The target is an archaeal K Homology domain-containing protein: MFTGDDSLYFDTVRVPKDRISIVIGKDGSTKKRIEENGEVKLTIDSNEGEVSIDQMGDAIKSNTAKSVVQAIGRGFNPDKAMLLFEDGMQLVIISLREFAKPGSSRIAQIKARVIGTGGKTRTIIEELTGSFISVYGDTVSIIGDYLAVTYAEEAINMIINGKKHRTVYEFLERKARELRFRRIEESFG

The starting design is a 65-residue minibinder: MSSLERLMLFFPSINPRGNDVPDTERAARARELLELLAPFMSEEDRREREEAIEEAEAEAAAEAQ

Computed backbone of the complex, before any changes:
Amino acid sequence: MFTGDDSLYFDTVRVPKDRISIVIGKDGSTKKRIEENGEVKLTIDSNEGEVSIDQMGDAIKSNTAKSVVQAIGRGFNPDKAMLLFEDGMQLVIISLREFAKPGSSRIAQIKARVIGTGGKTRTIIEELTGSFISVYGDTVSIIGDYLAVTYAEEAINMIINGKKHRTVYEFLERKARELRFRRIEESFG
Amino acid sequence: MSSLERLMLFFPSINPRGNDVPDTERAARARELLELLAPFMSEEDRREREEAIEEAEAEAAAEAQ
């Protein structure tokens, strides 16, 4: 029963219609995982491509559940999206519409450069930062801890701005060494 | 630090959440990633990553005995 100053989280996320079935999962399994981990109730409108999120428990978990739904909508498989429930993990969504008109050859070029031949560029960014990257529609999305998403976003911005892939990889290798030292210190600290 | 934990410091994509993957397969994947990354790293960084792989391979071999 809702009373007084207690505000429960509610939000609606637009999800591409072709991603709705992935949010639901086989026999509703993905929807159930999100509801359980996020302590939320999901109401899915497949016709409108909308997912409504009602808080049933912790407000922070409810907000994380929104990010999980967004991540699936931006092309992440559910197992990767569920990483957002882990401590320190976050989602960054880069809209390519900030750099070119929707549907343009410029957006297609940016997407191709971020992925690289055989997915090589995406793999290198993911490995050197410890992040996961999804290129879907007009977005490039990143899942990772704070430093991982920060360096991956910078690498993607370098690619968008026309930097050579070699320059991007060399930047990432320098940052990867820094990340390893920080994570080692956290293990001892 | 376990050899798997050290391997994951150098190859974060080898996440233990794929728990159905044997340790030997994780080491083999790490060697593939090392070859992909080698042109962009210093000799010292390459050696450090290779040492982490070797430790994981040795631990996996010892457990198989």
């Amino acid at each position: 029963m809702f009373t007084g100053d207690d505000s429960l989280y509610f939000d609606t996320v637009r999800v591409p219609k072709d991603r709705i079935s992935i949010v639901i999962g086989k026999d509703g399994s993905t929807k159930k995982r999100i509801e359980e981990n996020g302590e939320v109730k999901l109401t899915i409108d497949s016709n409108e491509g909308e997912v409504s999120i009602d808080q049933m428990g912790d407000a922070i978990k409810s907000n994380t559940a929104k990010s999980v739904v967004q991540a699936i909508g931006r092309g992440f498989n559910p197992d990767k999206a569920m990483l957002l429930f882990e401590d320190g993990m976050q989602l960054v969504i880069i809209s390519l519409r900030e750099f070119a008109k929707p549907g343009s050859s410029r957006i297609a070029q940016i997407k191709a450069r971020v992925i690289g031949t055989g997915g090589k560029t995406r793999t290198i960014i993911e490995e050197l930062t410890g992040s996961f990257i999804s290129v879907y529609g007009d977005t490039v999305s990143i899942i990772g801890d704070y430093l991982a998403v920060t360096y991956a976003e910078e690498a993607i911005n370098m690619i968008i701005n026309g930097k050579k892939h070699r320059t991007v990889y060399e930047f990432l290798e320098r940052k990867a060494r820094e990340l390893r030292f920080r994570r080692i210190e956290e293990s001892f600290g | 630090m376990s050899s798997l934990e050290r391997l994951m410091l150098f190859f974060p994509s080898i996440n233990p959440r794929g728990n159905d993957v044997p340790d030997t397969e994780r080491a083999a994947r790490a060697r593939e990633l090392l070859e992909l990354l080698a042109p962009f790293m210093s000799e010292e960084d390459r050696r450090e990553r290779e040492e982490a792989i070797e430790e994981a391979e040795a631990e996996a071999a010892a457990e198989a005995q």

The site is mostly helical. The target's Ile124, Leu128 and Tyr169 offer nonpolar surface among charged residues such as Lys120, Glu127, Glu173, Arg177 and Arg180. Here, residues numbered 65 or below are the binder's, and higher numbers are the target's. None of these binders has been made or tested, so structures and outcomes alike are predictions. Each variant is compared with the parent sequence, the best design so far.

What happens with Leu9 to Asp and Phe10 to Gln, in the binder's first helix?

Result: Predicted affinity falls. Leu9 rests against the target's Arg183 and Ile184, and Phe10 against Arg180, while the variant has no reliable bound model. Arginine has a hydrocarbon stalk beneath its charge, which these polar replacements probably cover poorly.

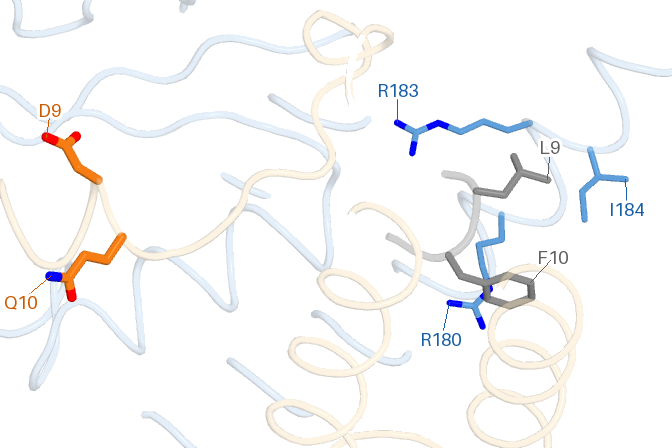
Leu9 to Asp and Phe10 to Gln on the parent's pose, with old side chains gray, new ones orange, and target Arg180, Arg183 and Ile184 blue. Throughout, dashed lines are the polar contacts of just the one model drawn; a bond that most other predictions lack is treated as absent in the text.

How about Pro12 to Asp and Ser13 to Thr, in the second helix?

Result: The pair is predicted to weaken binding. Pro12 touches the target's Glu127 and Gly130, and Ser13 hydrogen-bonds to Glu127. The variant's placement is uncertain, but an aspartate beside Glu127 would plausibly be repelled.

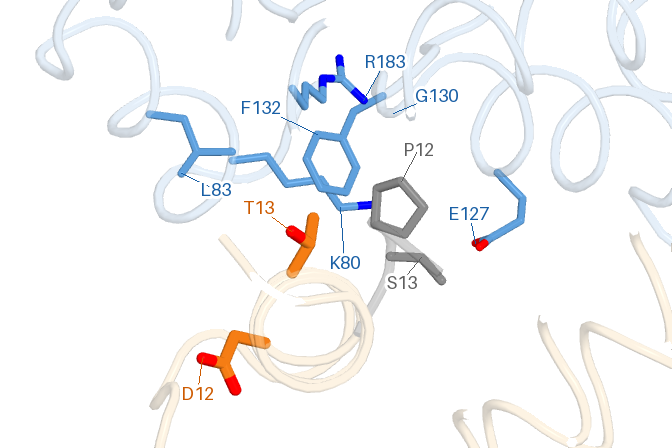
Pro12 to Asp and Ser13 to Thr on the parent's pose, near target Glu127, Gly130 and Phe132.

What follows from Phe10 to Gly, with Arg49 to Met in the fourth helix?

Result: Predicted affinity falls, and no dependable pose emerges. Glycine removes the ring lying on the target's Arg180 and may loosen the helix. Methionine avoids Arg49's like-charge encounter with Arg180, but cannot keep its salt bridge to Glu173.

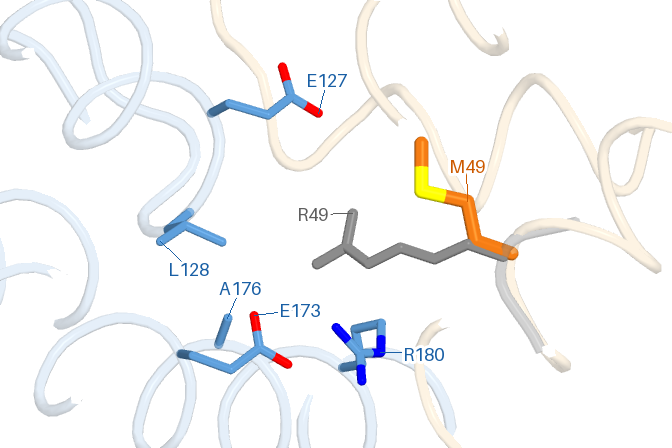
Arg49 to Met on the parent's pose, near target Glu173, Ala176 and Arg180.

What do Ser13 to Thr and Pro16 to Tyr do to the second helix?

Result: Predicted affinity rises. Thr13 keeps a side-chain hydrogen bond to the target's Glu127, loses the backbone one, and adds packing against Glu126, Glu127, Gly130 and Phe132. Pro16 has no lasting contact, whereas Tyr16 reaches Leu83 and Phe132. Covering this nonpolar patch probably helps, and both edits enter the parent sequence.

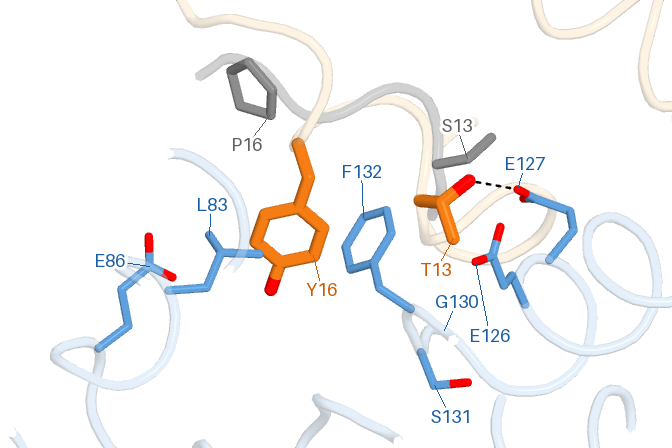
Ser13 to Thr and Pro16 to Tyr, with target Leu83, Glu127 and Phe132.

What about Phe11 to Ile, in the loop before that helix, with Tyr16 to Met?

Result: Predicted affinity falls sharply. In the parent, Phe11 lies against the target's Glu127, and Tyr16 against Leu83 and Phe132. The variant cannot be placed reliably, but flat rings may fit these surfaces better than aliphatic chains do.

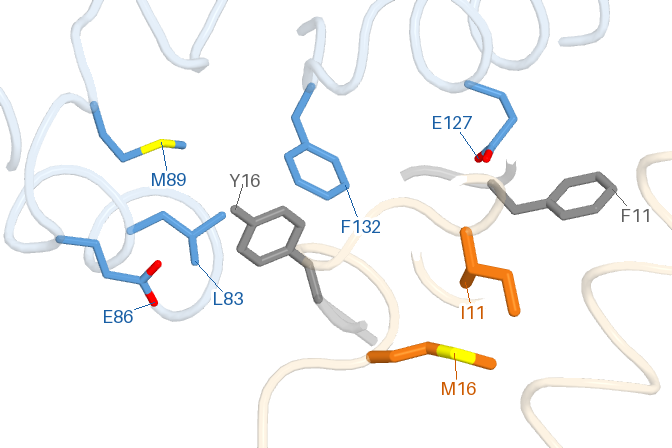
Tyr16 to Met and Phe11 to Ile on the parent's pose, near target Leu83, Glu127 and Phe132.

How do Ser2 to Thr, Phe10 to Tyr and Phe40 to Tyr fare?

Result: They are predicted to strengthen binding, and all are carried forward. Position 2 stays off the target, and position 10 stays on Arg180. In the loop after the third helix, Tyr40 keeps phenylalanine's contacts with the target's Ile124 and Tyr169, adds packing against Lys120 and Arg166, and hydrogen-bonds to Lys120. Its hydroxyl is a likely contributor, though not an isolated one. The gain comes despite a lost salt bridge between binder Glu44 and target Arg177.

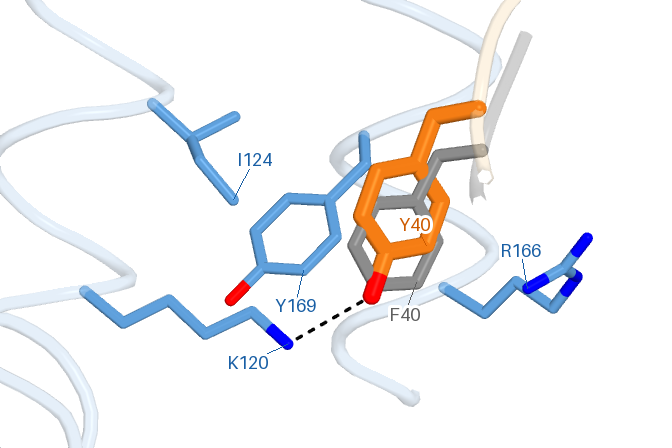
Phe40 to Tyr, with target Lys120, Ile124, Arg166 and Tyr169.

What comes of Arg29 to Phe, in the third helix, with Met41 to Gln in the following loop?

Result: Predicted affinity falls steeply, leaving no trustworthy pose. Arg29 only grazes the target's Thr123, while Met41 leans on Glu173. Losing methionine's nonpolar packing may matter, as may exposing a phenylalanine to water.

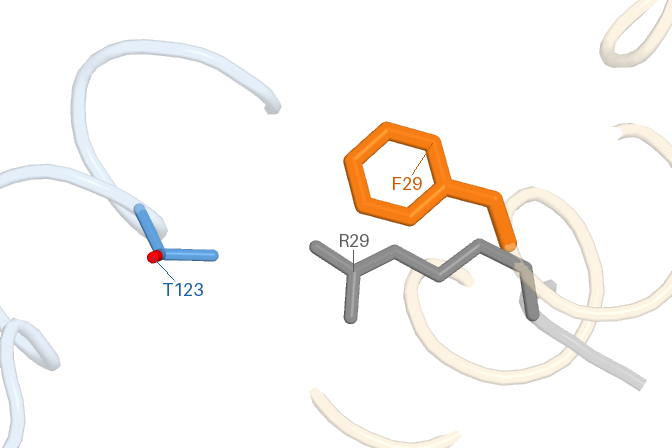
Arg29 to Phe on the parent's pose, near target Thr123.

And Leu9 to Tyr, with Leu33 to Ala in the third helix?

Result: This is predicted to weaken binding greatly. Position 9 still touches the target's Arg180 and Ile184, and position 33 still touches Glu127. Elsewhere, binder Pro39 loses its backbone hydrogen bond to Arg166, and Tyr40 its packing against Lys120. The changed side-chain sizes may shift how the binder sits.

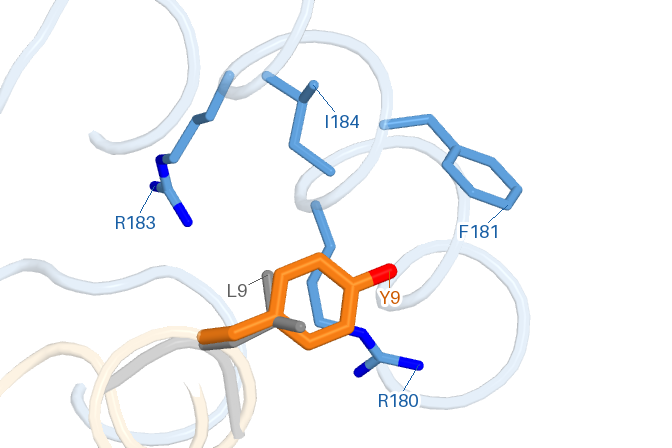
Leu9 to Tyr, with target Arg180, Phe181, Arg183 and Ile184.

What should we expect from Tyr16 to Lys, Tyr40 to Glu and Asp45 to Glu?

Result: Predicted affinity falls a long way, and the bound arrangement is unresolved. The edits remove the Tyr16 ring, now against the target's Lys80 and Phe132, and the Tyr40 ring against Ile124 and Tyr169. Charged chains are probably poor substitutes. Position 45, in the fourth helix, keeps the negative charge that in the parent sits near Glu173.

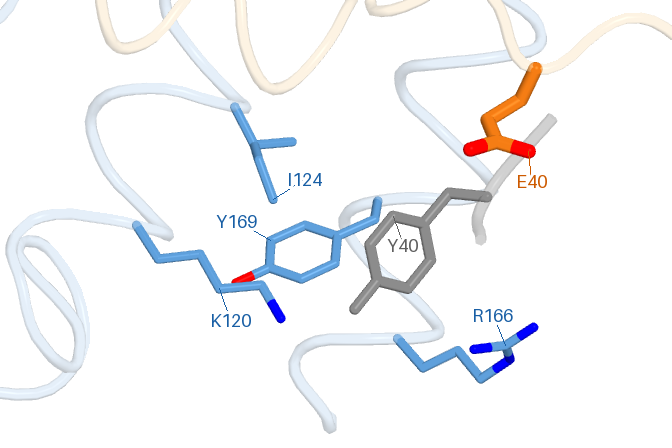
Tyr40 to Glu on the parent's pose, near target Lys120, Ile124 and Tyr169.

What about Pro12 to Asn, Tyr40 to Gln and Asp45 to Ser?

Result: Predicted affinity falls heavily, with no credible pose. Serine removes the like charge near the target's Glu173. Any benefit seems outweighed by losing Pro12's fit against Glu127 and Gly130, Tyr40's broad packing, or both.

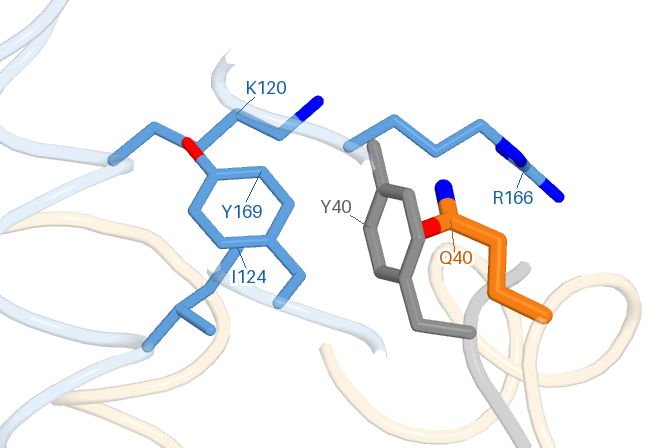
Tyr40 to Gln on the parent's pose, near target Ile124, Arg166 and Tyr169.

Where do Leu9 to Arg and Tyr40 to His lead?

Result: They are predicted to weaken binding. Arg9 leaves the target's Arg180, lies along Arg183 and Ile184, and hydrogen-bonds to Ser187 and the Arg183 backbone. His40 retains only Tyr169 among tyrosine's partners, and Pro39's bond to Arg166 disappears. The new polar contacts apparently cannot make up for a less engaged loop.

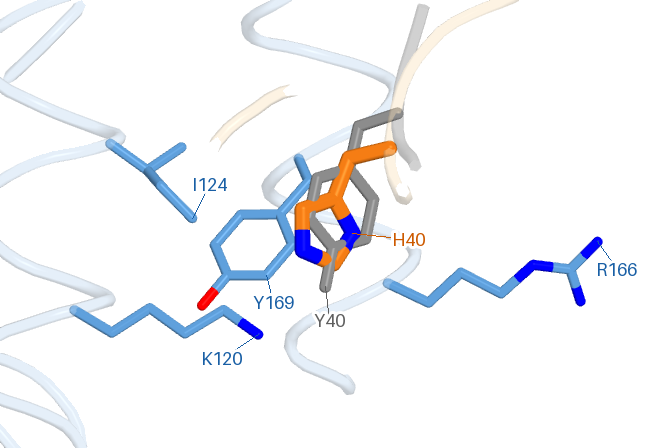
Tyr40 to His, with target Lys120, Ile124, Arg166 and Tyr169.

How does a variant with Tyr16 to Ser and Tyr40 to Asp behave?

Result: Its predicted affinity falls sharply. There is no reliable structure to inspect, but such short polar chains are unlikely to cover the target's Phe132, Ile124 and Tyr169 as the tyrosines do.

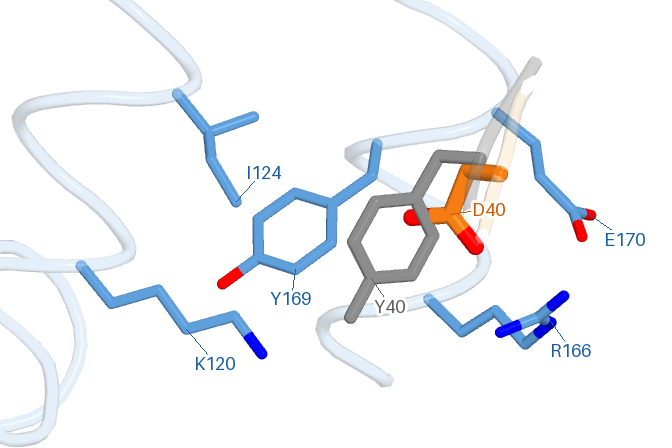
Tyr40 to Asp on the parent's pose, near target Ile124, Tyr169 and Glu170.

What do Pro39 to Ala and Met41 to Gln do, on either side of Tyr40?

Result: They are predicted to weaken binding severely, and the pose is uncertain. In the parent, Pro39's backbone bonds to the target's Arg166 and Met41 touches Glu173. Alanine has the same carbonyl, so proline's contribution may be rigidity. Gln41 also appears in an earlier steep loss, but never alone.

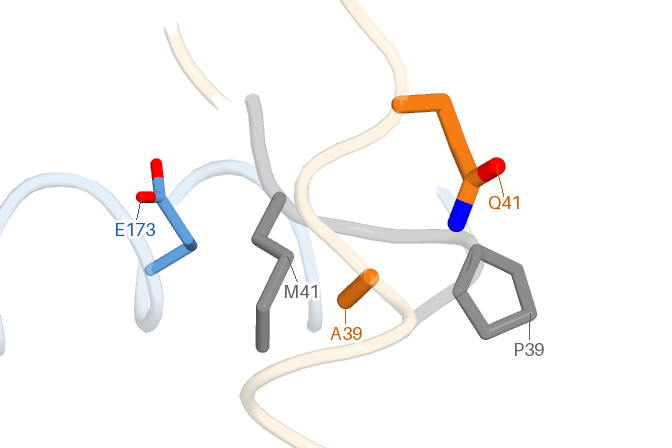
Met41 to Gln and Pro39 to Ala on the parent's pose, near target Glu173.

What happens with Asp45 to Ser and Arg49 to Tyr, both in the fourth helix?

Result: Predicted affinity rises, and both edits join the parent sequence. Before them, Asp45 sits near the target's Glu173 and Arg49 near Arg180, each facing its own kind of charge. Ser45 instead hydrogen-bonds to Glu173 and Arg177, while Tyr49 lies against Arg180 and hydrogen-bonds to it. Neutral hydroxyls can donate or accept, which probably suits this patch of mixed charge. Ser45's earlier poor showing may therefore reflect its companion edits.

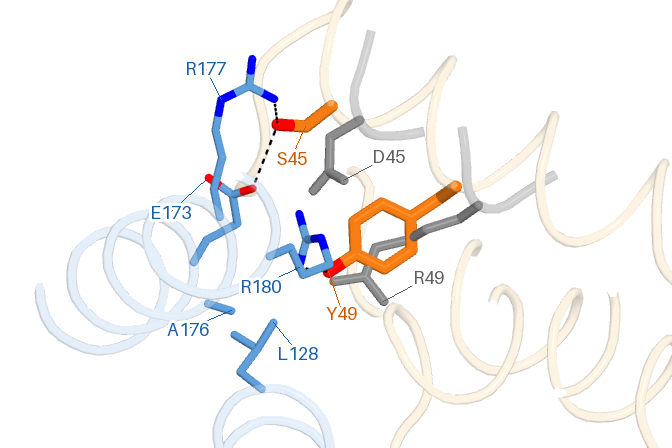
Asp45 to Ser and Arg49 to Tyr, with target Glu173, Arg177 and Arg180.

How about Phe11 to Ala, Thr13 to Lys and Pro39 to Gln?

Result: Predicted affinity falls steeply, without a dependable model of the complex. Lysine might seem a natural partner for the target's Glu127, but the variant gives up Phe11's ring and Thr13's hydroxyl there, along with the proline that meets Arg166. Close fit may matter more than opposite charge.

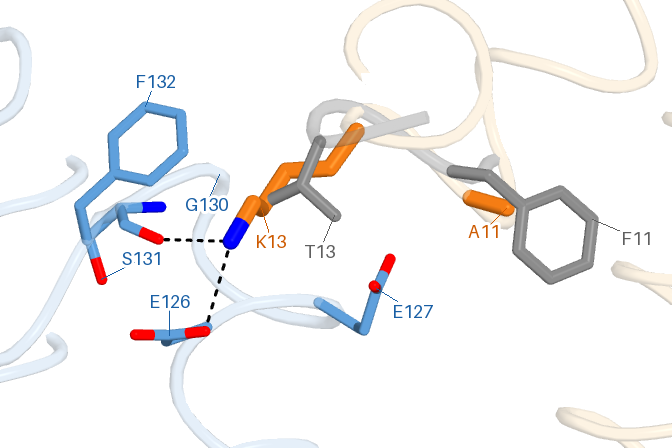
Thr13 to Lys and Phe11 to Ala, with target Glu126, Glu127 and Phe132.

What follows from Ile14 to Leu in the second helix and Ala52 to Val in the fourth?

Result: The pair is predicted to weaken binding. Neither position holds a steady contact with the target before or after, so the contacts do not explain it.

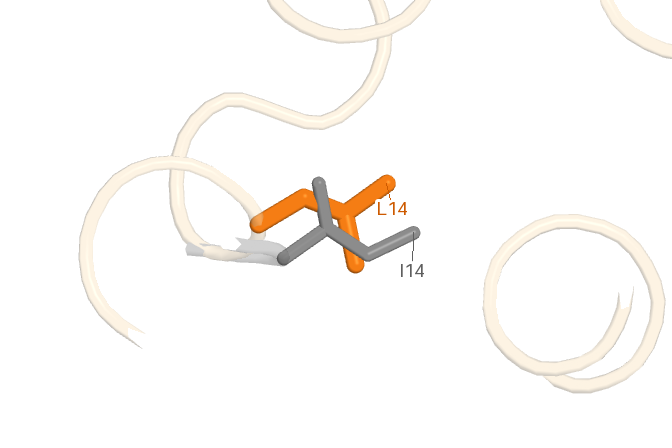
Ile14 to Leu, with no target residue close enough to draw.

What comes of Glu35 to Pro in the third helix and Glu50 to Gln in the fourth?

Result: Predicted affinity falls. Neither the old nor the new side chains engage the target. Binder Leu37 gains contact with the target's Glu127, which leaves the loss unexplained.

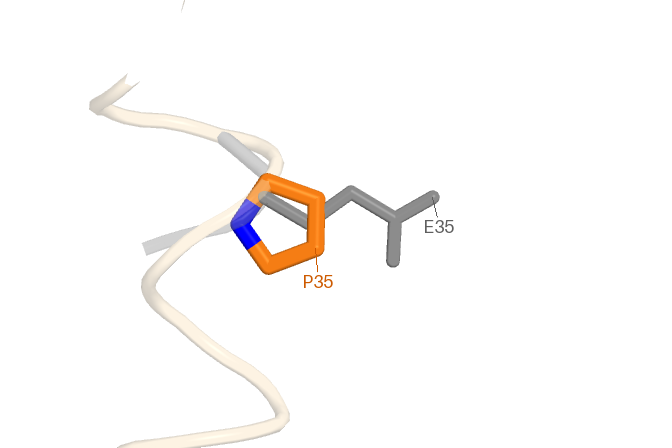
Glu35 to Pro, with no target residue near enough to show.

And Ala27 to Ile with Glu35 to Pro, both in the third helix?

Result: Predicted affinity rises, and both edits are kept. Neither position engages the target before or after, and Leu37 again gains contact with Glu127. The previous variant shares Pro35 and that contact, so the difference presumably lies in adding Ile27 or keeping Glu50, for reasons the contacts do not reveal.

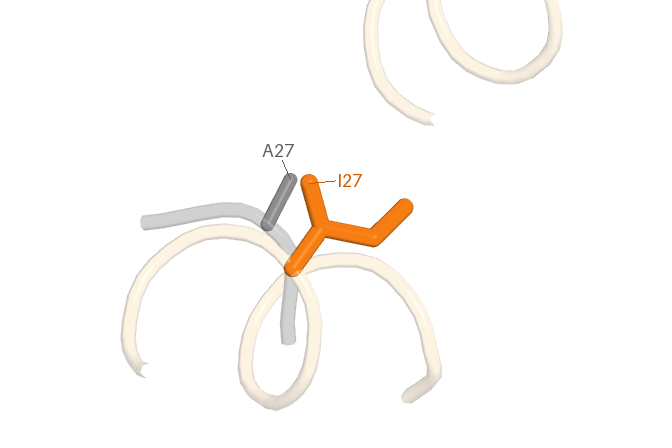
Ala27 to Ile, with no target residue close enough to draw.

This variant is the best overall, with a predicted affinity far above the starting design's: MTSLERLMLYFPTINYRGNDVPDTERIARARELLPLLAPYMSEESRREYEEAIEEAEAEAAAEAQ

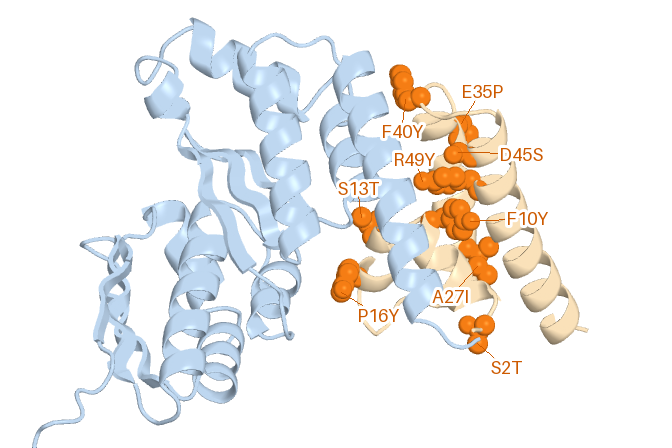
The final complex, with the target pale blue, the binder pale orange, and side chains that differ from the start as orange spheres.

What, then, does this target want? The predictions favor a nonpolar center, with binder Leu33, Leu36 and Leu37 along the target helix bearing Ile124, Glu127 and Leu128. Beside it, they favor Phe11, Pro12 and a small hydrogen-bonding Thr13 around Glu127. Tyrosine is favored at position 16, over the target's Leu83 and Phe132, and at position 40, flanked by Pro39 and Met41, where it covers Ile124 and Tyr169 and bonds to Lys120.

Along the target's stretch from Glu173 to Ile184, the predictions favor Leu9 and an aromatic residue at 10 for packing, and neutral hydroxyls at 45 and 49, with Glu44 and Glu48 pairing with Arg177. They disfavor variants that trade the interface rings for small or charged side chains, disturb the loop around Tyr40, or bring like charges together. Because the edits always come in groups, each single-position preference remains an inference.